One valine stood out on the target, the UPF0235 protein TPL01_18150 from Sulfuriferula: the binder's second and third helices converged on it, engaging both its side chain and its backbone. The binder was a helical minibinder of 76 residues, and each variant was made from, and compared with, the best version so far, the working design. All structures and outcomes here were computed, so they remain plausible but unmeasured predictions.

Target sequence: MALTWFKTSGDSVQLFLHIQPGAKTTEIAGVHGDALKIRIAAAATEGKANAVLRTFIARTLGVSVRCVQIRSGEKGRRKILEIASLDDAAIQKLEQMGSGHGESA

Starting binder: QSYEEYWMRILKPAEFFRLFDRLFSALEETENNKGMSRRERERALAEYDRQLFFLFEVYMLYMRRYGLEAAEEQQQ

A model of the two together, with the target as the first chain:
């Protein structure tokens, strides 16, 4: 069995992410083990990286920002995000995120 | 120049995260507003999404031009 960086949970999908804050741009850096690595152009403090991350993911998947919630790791670099109500097209976008490079807003 | 570049020159760095905070708060308040119909709520949420995506683009341009250190120095 290959490890995947996302899994389905009922009507939602959980994303397992490794965040690299302090970057020059916000972009996907690829799959690293059981997580998708994302560079975030924001400081790691005071929720700044989390705000940028939620907005980046929502825009990338074509969903409302309210559908993107941080379930674990609000203060850490390893985060679990929950995305509500994804359809098949959005799941295809998720799969492409894991296989592509340079995804940006 | 684009709208994003125009606003990058106008908005001070301290405003970016204040506006992010206000928009995220508005999303949560709207999501939980039992006095709104579902249609009204969806319209308001879509508008806040558009504003967040625009603000995100402006912030990304600022970071490419000035970098994180400059943004943090001006966020008081």
């Amino acid at each position: 069995m290959a490890l995947t960086w996302f899994k389905t949970s009922g009507d939602s999908v959980q994303l397992f992410l490794h965040i690299q804050p302090g970057a020059k741009t916000t972009e996907i850096a690829g799959v690293h083990g059981d997580a998708l690595k994302i560079r975030i152009a924001a400081a790691a403090t005071e929720g700044k990286a989390n705000a940028v991350l939620r907005t980046f993911i929502a825009r990338t998947l074509g969903v409302s920002v309210r559908c993107v919630q941080i379930r674990s790791g609000e203060k850490g670099r390893r985060k679990i995000l929950e995305i509500a109500s994804l359809d098949d097209a959005a799941i295809q976008k998720l799969e492409q995120m894991g296989s592509g490079h340079g995804e940006s807003a | 120049q684009s709208y994003e570049e125009y606003w990058m020159r106008i908005l001070k760095p301290a405003e970016f995260f204040r506006l992010f905070d206000r928009l995220f708060s508005a999303l949560e308040e709207t999501e939980n507003n039992k006095g709104m119909s579902r249609r009204e709520r969806e319209r308001a949420l879509a508008e806040y999404d558009r504003q967040l995506f625009f603000l995100f683009e402006v912030y990304m341009l600022y970071m490419r031009r000035y970098g994180l250190e400059a943004a943090e120095e001006q966020q008081q």

## Variant 1: Arg64Glu

In silico, Arg64Glu left affinity for the target about the same, and the starting design stayed. The arginine had only grazed target Lys24 and Thr25, and the glutamate made no lasting contact, so this position probably lay too far out for its charge to matter.

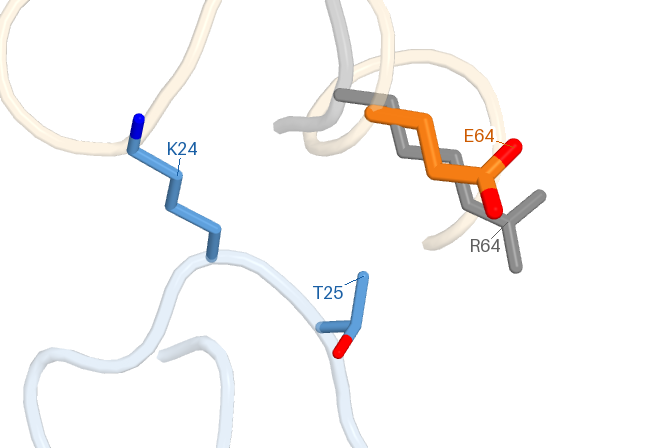
Arg64Glu near target Lys24 and Thr25, with the old side chain in gray, the new one in orange and the target's residues in blue. Each close-up shows one of several predicted models, with close polar atoms joined by dashes; a bond that most other predictions lack is treated as absent in the text.

## Variant 2: Phe20Tyr, Leu45Phe, Phe56Arg

Judged against the working design, Phe20Tyr, Leu45Phe and Phe56Arg conferred greatly diminished predicted binding. Binder Phe20 had brushed target Thr55, Leu45 had leaned on target Arg66, and Phe56 had nestled among target Thr26, Val52, Thr55 and Phe56. The variant could not be placed reliably. I suspected the new arginine in that largely nonpolar patch, although nothing isolated it.

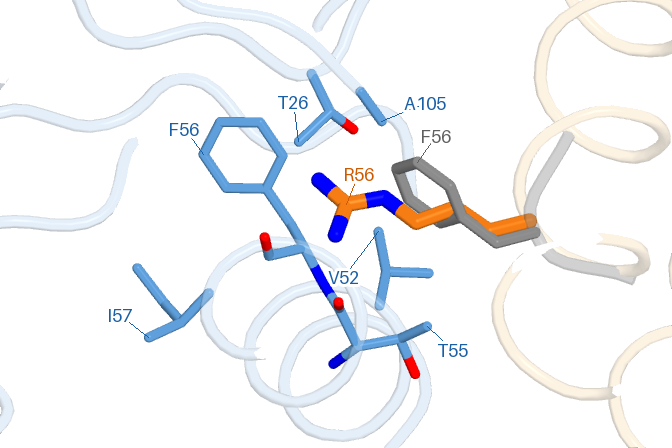
Phe56Arg, laid onto the earlier design's pose, with target Thr26, Val52, Thr55 and Phe56.

## Variant 3: Arg64Asp, Gln75Asn

With Arg64Asp and Gln75Asn included, the binder was predicted to track the working design closely, and neither was kept. Neither new side chain held on to the target. Gln75 had hydrogen-bonded to target Lys48, so that bond appeared dispensable.

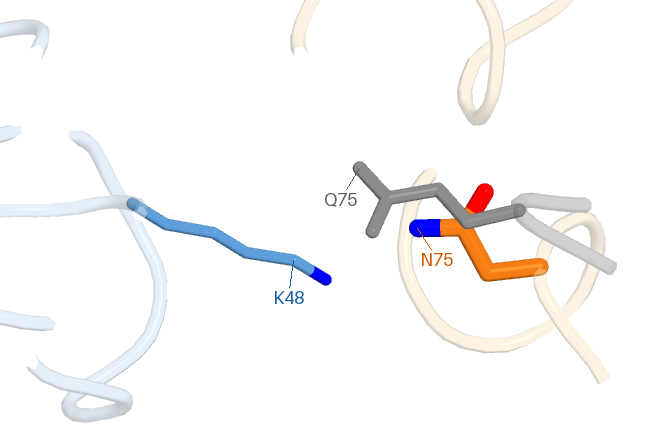
Gln75Asn with target Lys48.

## Variant 4: Phe17Glu, Phe20Met

When Phe17Glu and Phe20Met were introduced, the modelled complex was weaker. Phe17 had rested against target Lys48 and Val52; the glutamate formed a salt bridge with the lysine but let go of the valine. Met20, like its predecessor, only skimmed target Thr55. Binder Tyr59 also lost its hydrogen bond to the backbone of target Ala41. The ion pair apparently could not repay these losses.

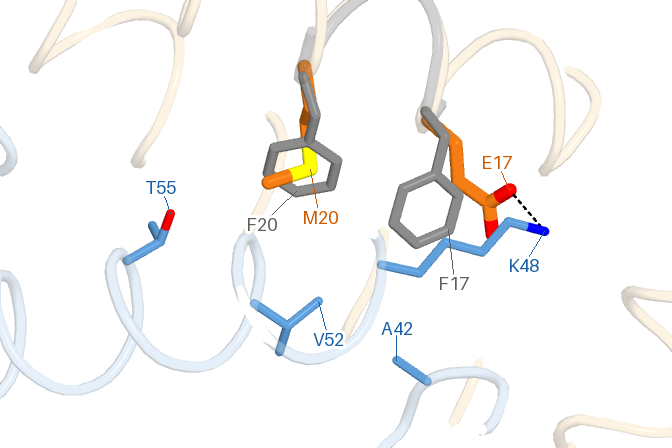
Phe17Glu and Phe20Met with target Lys48, Val52 and Thr55.

## Variant 5: Phe56Thr, Gln75Asp

Predicted affinity for the variant with Phe56Thr and Gln75Asp fell sharply. Of the patch the ring had covered, threonine reached only target Thr55, and Asp75 gave up the bond to target Lys48. Losing that bond had been tolerated earlier, which pointed to lost packing at position 56, though the added negative charge could have contributed.

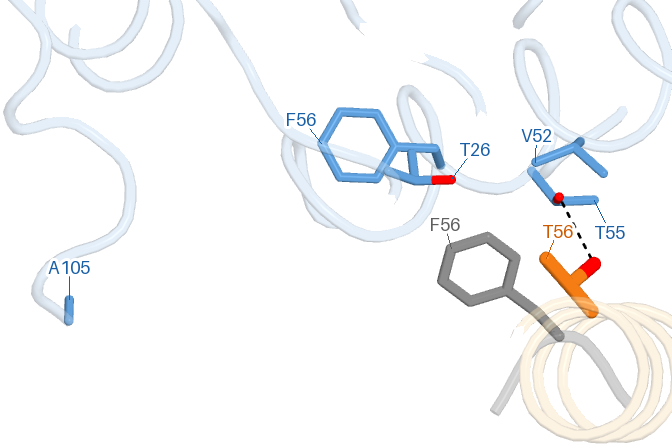
Phe56Thr with target Thr26, Val52, Thr55 and Phe56.

## Variant 6: Phe17Met, Phe24Gly

In silico, Phe17Met with Phe24Gly lowered affinity severely. Methionine retained target Lys48 but not Val52, while glycine surrendered all of the ring's packing against target Ala51, Arg54 and Val65, the valine where the helices converged. Glycine may also have loosened the second helix. Binder Phe20 picked up target Val52, evidently without making up the difference.

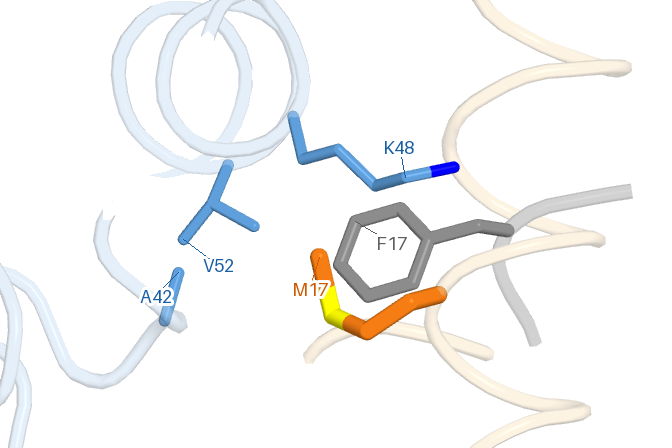
Phe17Met with target Ala42, Lys48 and Val52.

## Variant 7: Leu45Asn, Tyr59Arg

Relative to the working design, Leu45Asn and Tyr59Arg gave far poorer predicted binding. Leu45 had lain against target Arg66, and Tyr59 had combined packing on target Ala41 and Val52 with a hydrogen bond to that alanine's backbone. Both replacements were much more polar, but without a trustworthy model of the complex I could not divide the blame.

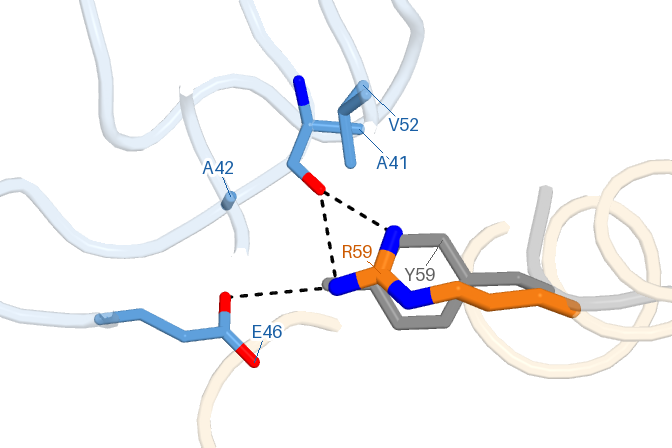
Tyr59Arg with target Ala41, Ala42, Glu46 and Val52.

## Variant 8: Asp49Arg

Carrying Asp49Arg alone, the binder was expected to underperform the working design by a wide margin. The aspartate had hydrogen-bonded to target Ser64 and the backbone of target Val65, much as a carboxylate caps the start of a helix. No dependable pose emerged for the variant, but a long, positive hydrogen-bond donor presumably could not stand in for that short acceptor.

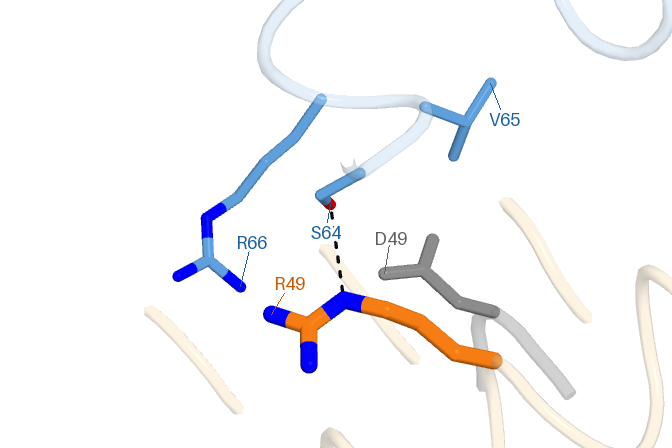
Asp49Arg with target Ser64, Val65 and Arg66.

## Variant 9: Met60Gln

Once Met60Gln was introduced, the predicted complex was tighter, and this became the working design. Methionine had simply packed against target Thr25, Thr26 and Ala41, whereas glutamine hydrogen-bonded to Thr26. An amide of similar length seemed a better match for this polar loop. Nearby, contact with target Ala42 passed from binder Leu68 to Tyr59.

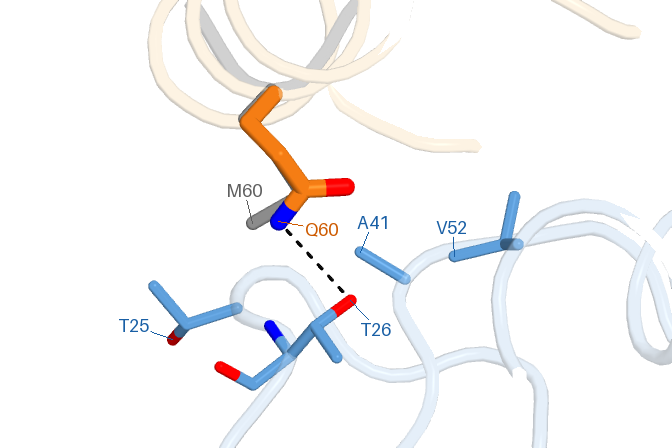
Met60Gln with target Thr25, Thr26, Ala41 and Val52.

## Variant 10: Phe24Ile, Asp49Thr

Computed affinity dropped steeply with Phe24Ile and Asp49Thr. Isoleucine kept none of the ring's contacts with target Ala51, Arg54 and Val65, and threonine made neither of the aspartate's hydrogen bonds. Binder Leu27 and Leu45 also came away from target Val65 and Arg66, respectively, suggesting that this whole end of the interface had loosened.

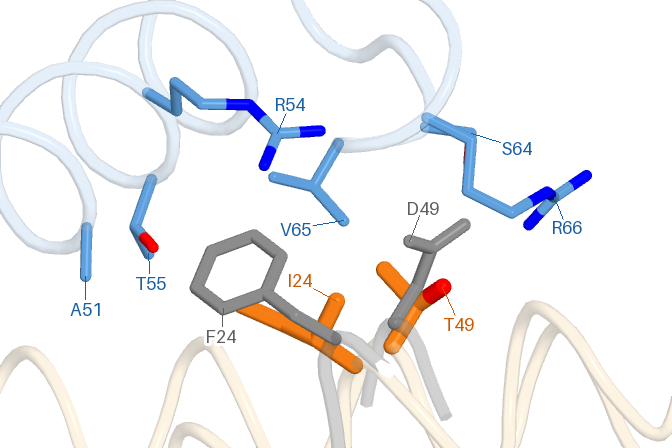
Phe24Ile and Asp49Thr with target Ala51, Arg54, Ser64 and Val65.

## Variant 11: Leu27Val, Met63Val

In silico, Leu27Val with Met63Val raised affinity, and both were carried forward. Position 27 switched from target Val65 to Arg66. Met63 had packed against target Ala41, but valine only grazed it and target Lys24. In the fourth helix, Leu68 regained target Ala42 as Tyr59 released it, and Glu72 gained packing on target Ala43 and a salt bridge to target Lys48. Smaller side chains may have let that helix settle, though neither mutation was tested alone.

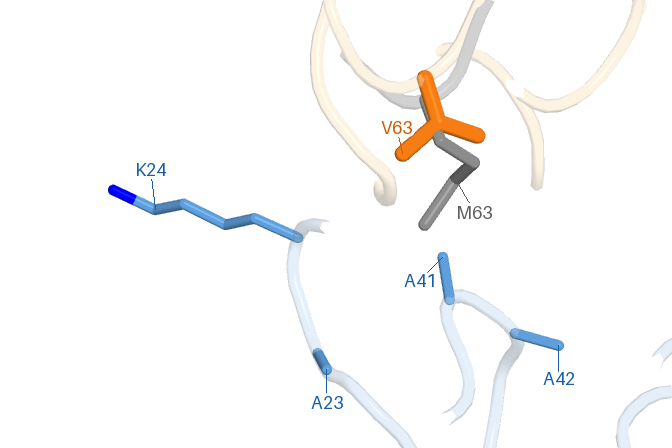
Met63Val with target Ala23, Lys24, Ala41 and Ala42.

## Variant 12: Phe20His, Glu31Asp, Phe56Met

Set against the working design, Phe20His, Glu31Asp and Phe56Met conferred diminished predicted binding. His20 added a hydrogen bond to target Thr55, and Asp31 preserved the salt bridge with target Arg66. Met56 held target Thr55 and Phe56 but lost Thr26, Val52 and Arg59, while binder Tyr59 lost its bond to target Ala41. No single cause could be separated out.

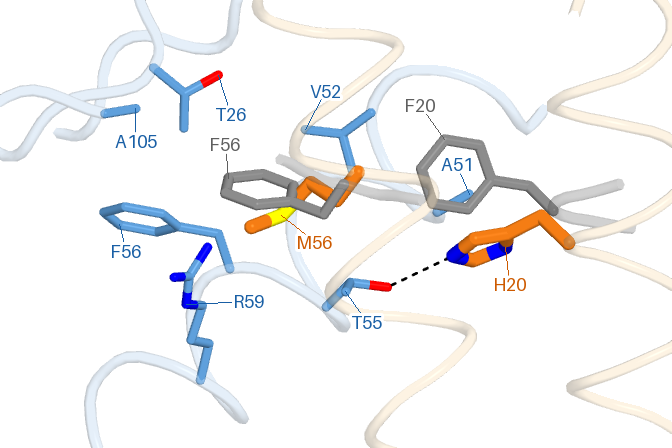
Phe56Met and Phe20His with target Ala51, Val52, Thr55 and Phe56.

## Variant 13: Phe24Tyr, Glu72Ile

With Phe24Tyr and Glu72Ile in place, the binder was predicted to keep pace with the working design, which stayed. Tyrosine preserved the ring's packing and added hydrogen bonds to the side chain and backbone of target Thr55. Ile72 still touched target Ala43 but forfeited the salt bridge to target Lys48. Gain and loss may have cancelled, or both may have been small.

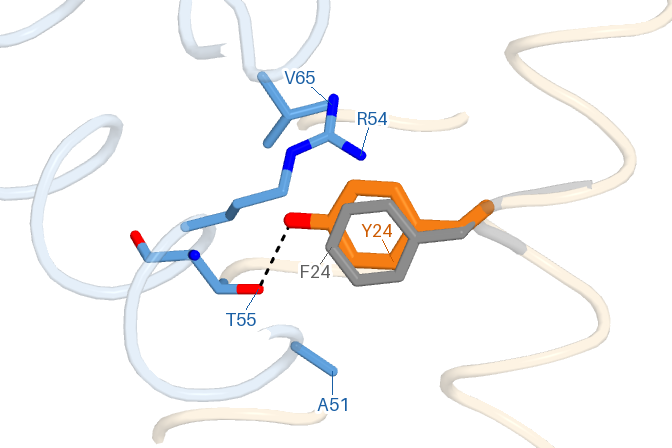
Phe24Tyr with target Ala51, Arg54, Thr55 and Val65.

## Variant 14: Phe56Leu

When Phe56Leu was introduced alone, the modelled complex was about as tight as before, and the mutation was not adopted. Leucine held target Thr55 and Phe56 while releasing Thr26, Val52 and Arg59, so an aromatic ring seemed unnecessary. Methionine had made the same contacts in variant 12, so that reduced footprint alone did not explain the earlier decline.

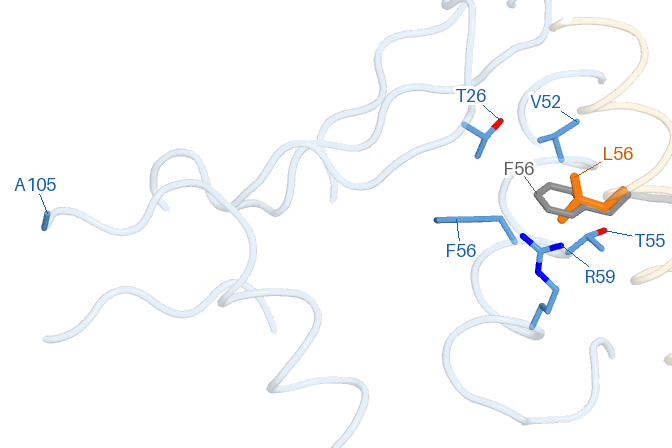
Phe56Leu with target Thr26, Val52, Thr55, Phe56 and Arg59.

## Variant 15: Phe16Tyr, Phe56Leu, Glu57Ser

Predicted affinity went up with Phe16Tyr, Phe56Leu and Glu57Ser, and all entered the working design. Position 16 stayed clear of the target, but contacts rearranged around target Arg59: Ser57 replaced the glutamate's salt bridge with a hydrogen bond, Leu56 packed against the arginine, and the backbone of binder Phe53 bonded to it. Gln75 also regained target Lys48. Since leucine alone had been neutral, the smaller serine may have made room for the arginine, though it was never isolated.

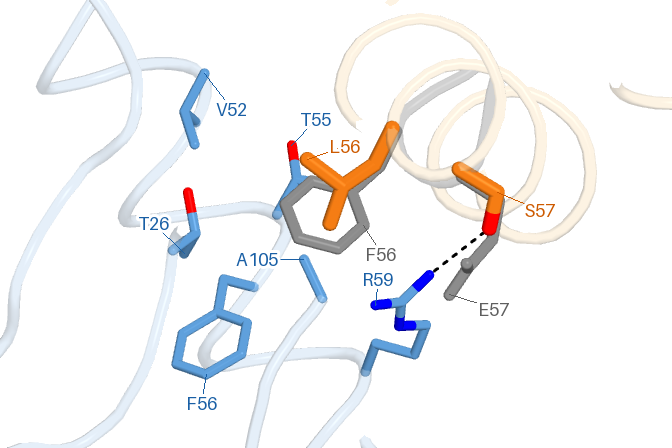
Phe56Leu and Glu57Ser with target Thr55, Phe56 and Arg59.

## Variant 16: Arg22Ala, Phe24Tyr, Gln75Asn

In silico, Arg22Ala, Phe24Tyr and Gln75Asn did not appreciably alter affinity, and none was retained. Position 22 had no stable target contact either way. Tyr24 again bonded to target Thr55, and Asn75 again missed target Lys48. The hydroxyl's new bonds may merely have replaced those it would make with water.

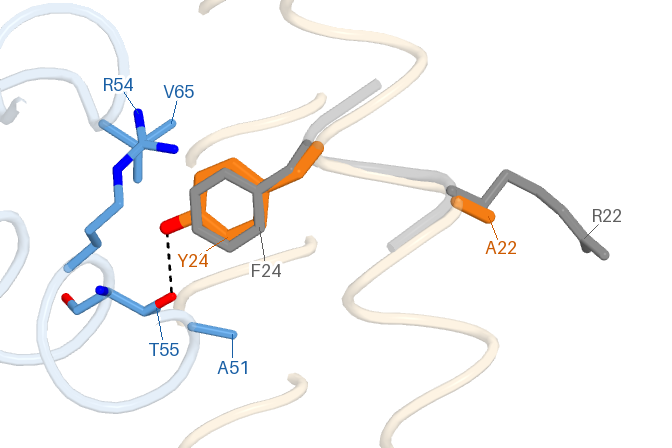
Phe24Tyr and Arg22Ala with target Ala51, Arg54, Thr55 and Val65.

## Variant 17: Leu56Glu

Compared with the working design, Leu56Glu conferred weaker predicted binding. Glutamate kept target Thr55 and formed a salt bridge with target Arg59, but lost target Phe56. Binder Ser57 lost its bond to that arginine, and Tyr59 its bond to target Ala41. The carboxylate probably competed for the arginine while suiting the nonpolar patch poorly.

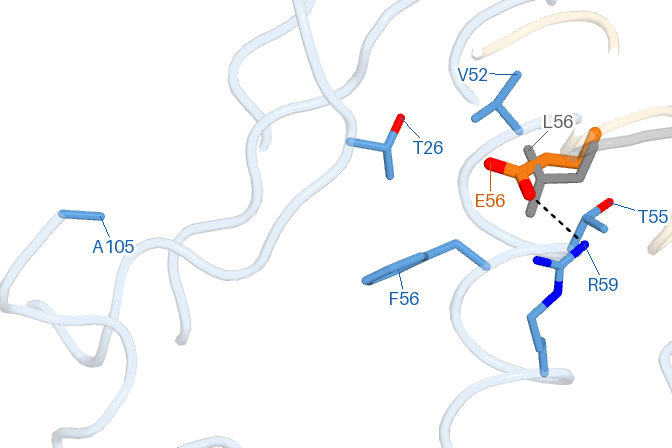
Leu56Glu with target Thr55, Phe56 and Arg59.

## What this target wants

The best design was variant 15, carrying Phe16Tyr, Leu27Val, Phe56Leu, Glu57Ser, Met60Gln and Met63Val. It was predicted to bind far better than the start, with a confidently modelled interface.

Final binder: QSYEEYWMRILKPAEYFRLFDRLFSAVEETENNKGMSRRERERALAEYDRQLFFLLSVYQLYVRRYGLEAAEEQQQ

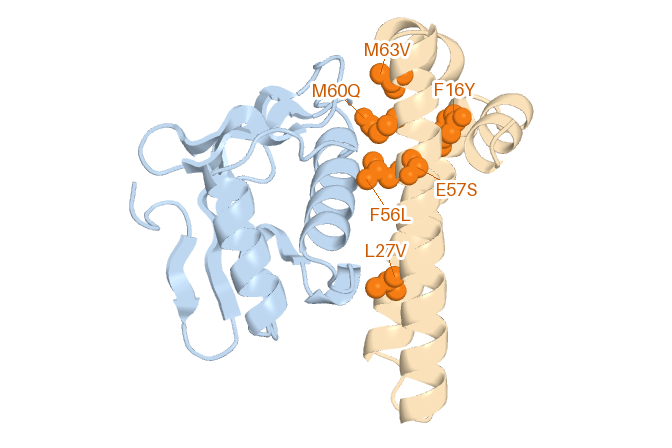
The whole final complex, with the target in pale blue, the binder in pale orange and the side chains that differ from the start as orange spheres.

The predictions favored a nonpolar core on the binder: Phe17 against target Lys48 and Val52, phenylalanine or tyrosine at 24 against target Ala51, Arg54 and Val65, and leucine or phenylalanine at 56 against target Thr55 and Phe56. Binder Leu52 and Phe53 also covered target Val65 but were never varied.

Around that core they favored well-placed polar groups: Asp49 for target Ser64 and the Val65 backbone, Tyr59 for the target's Ala41 backbone, and Gln60 for target Thr26. An acid at 31 paired with target Arg66. Smaller side chains at 27, 57 and 63 were favored within combinations, while 64 and 75 seemed tolerant.

The predictions argued against charge or a small polar residue at 56, against replacing Asp49, and, on evidence from combined mutations, against removing the rings at 17, 24 and 59. A new salt bridge did not pay where it came at the expense of core packing.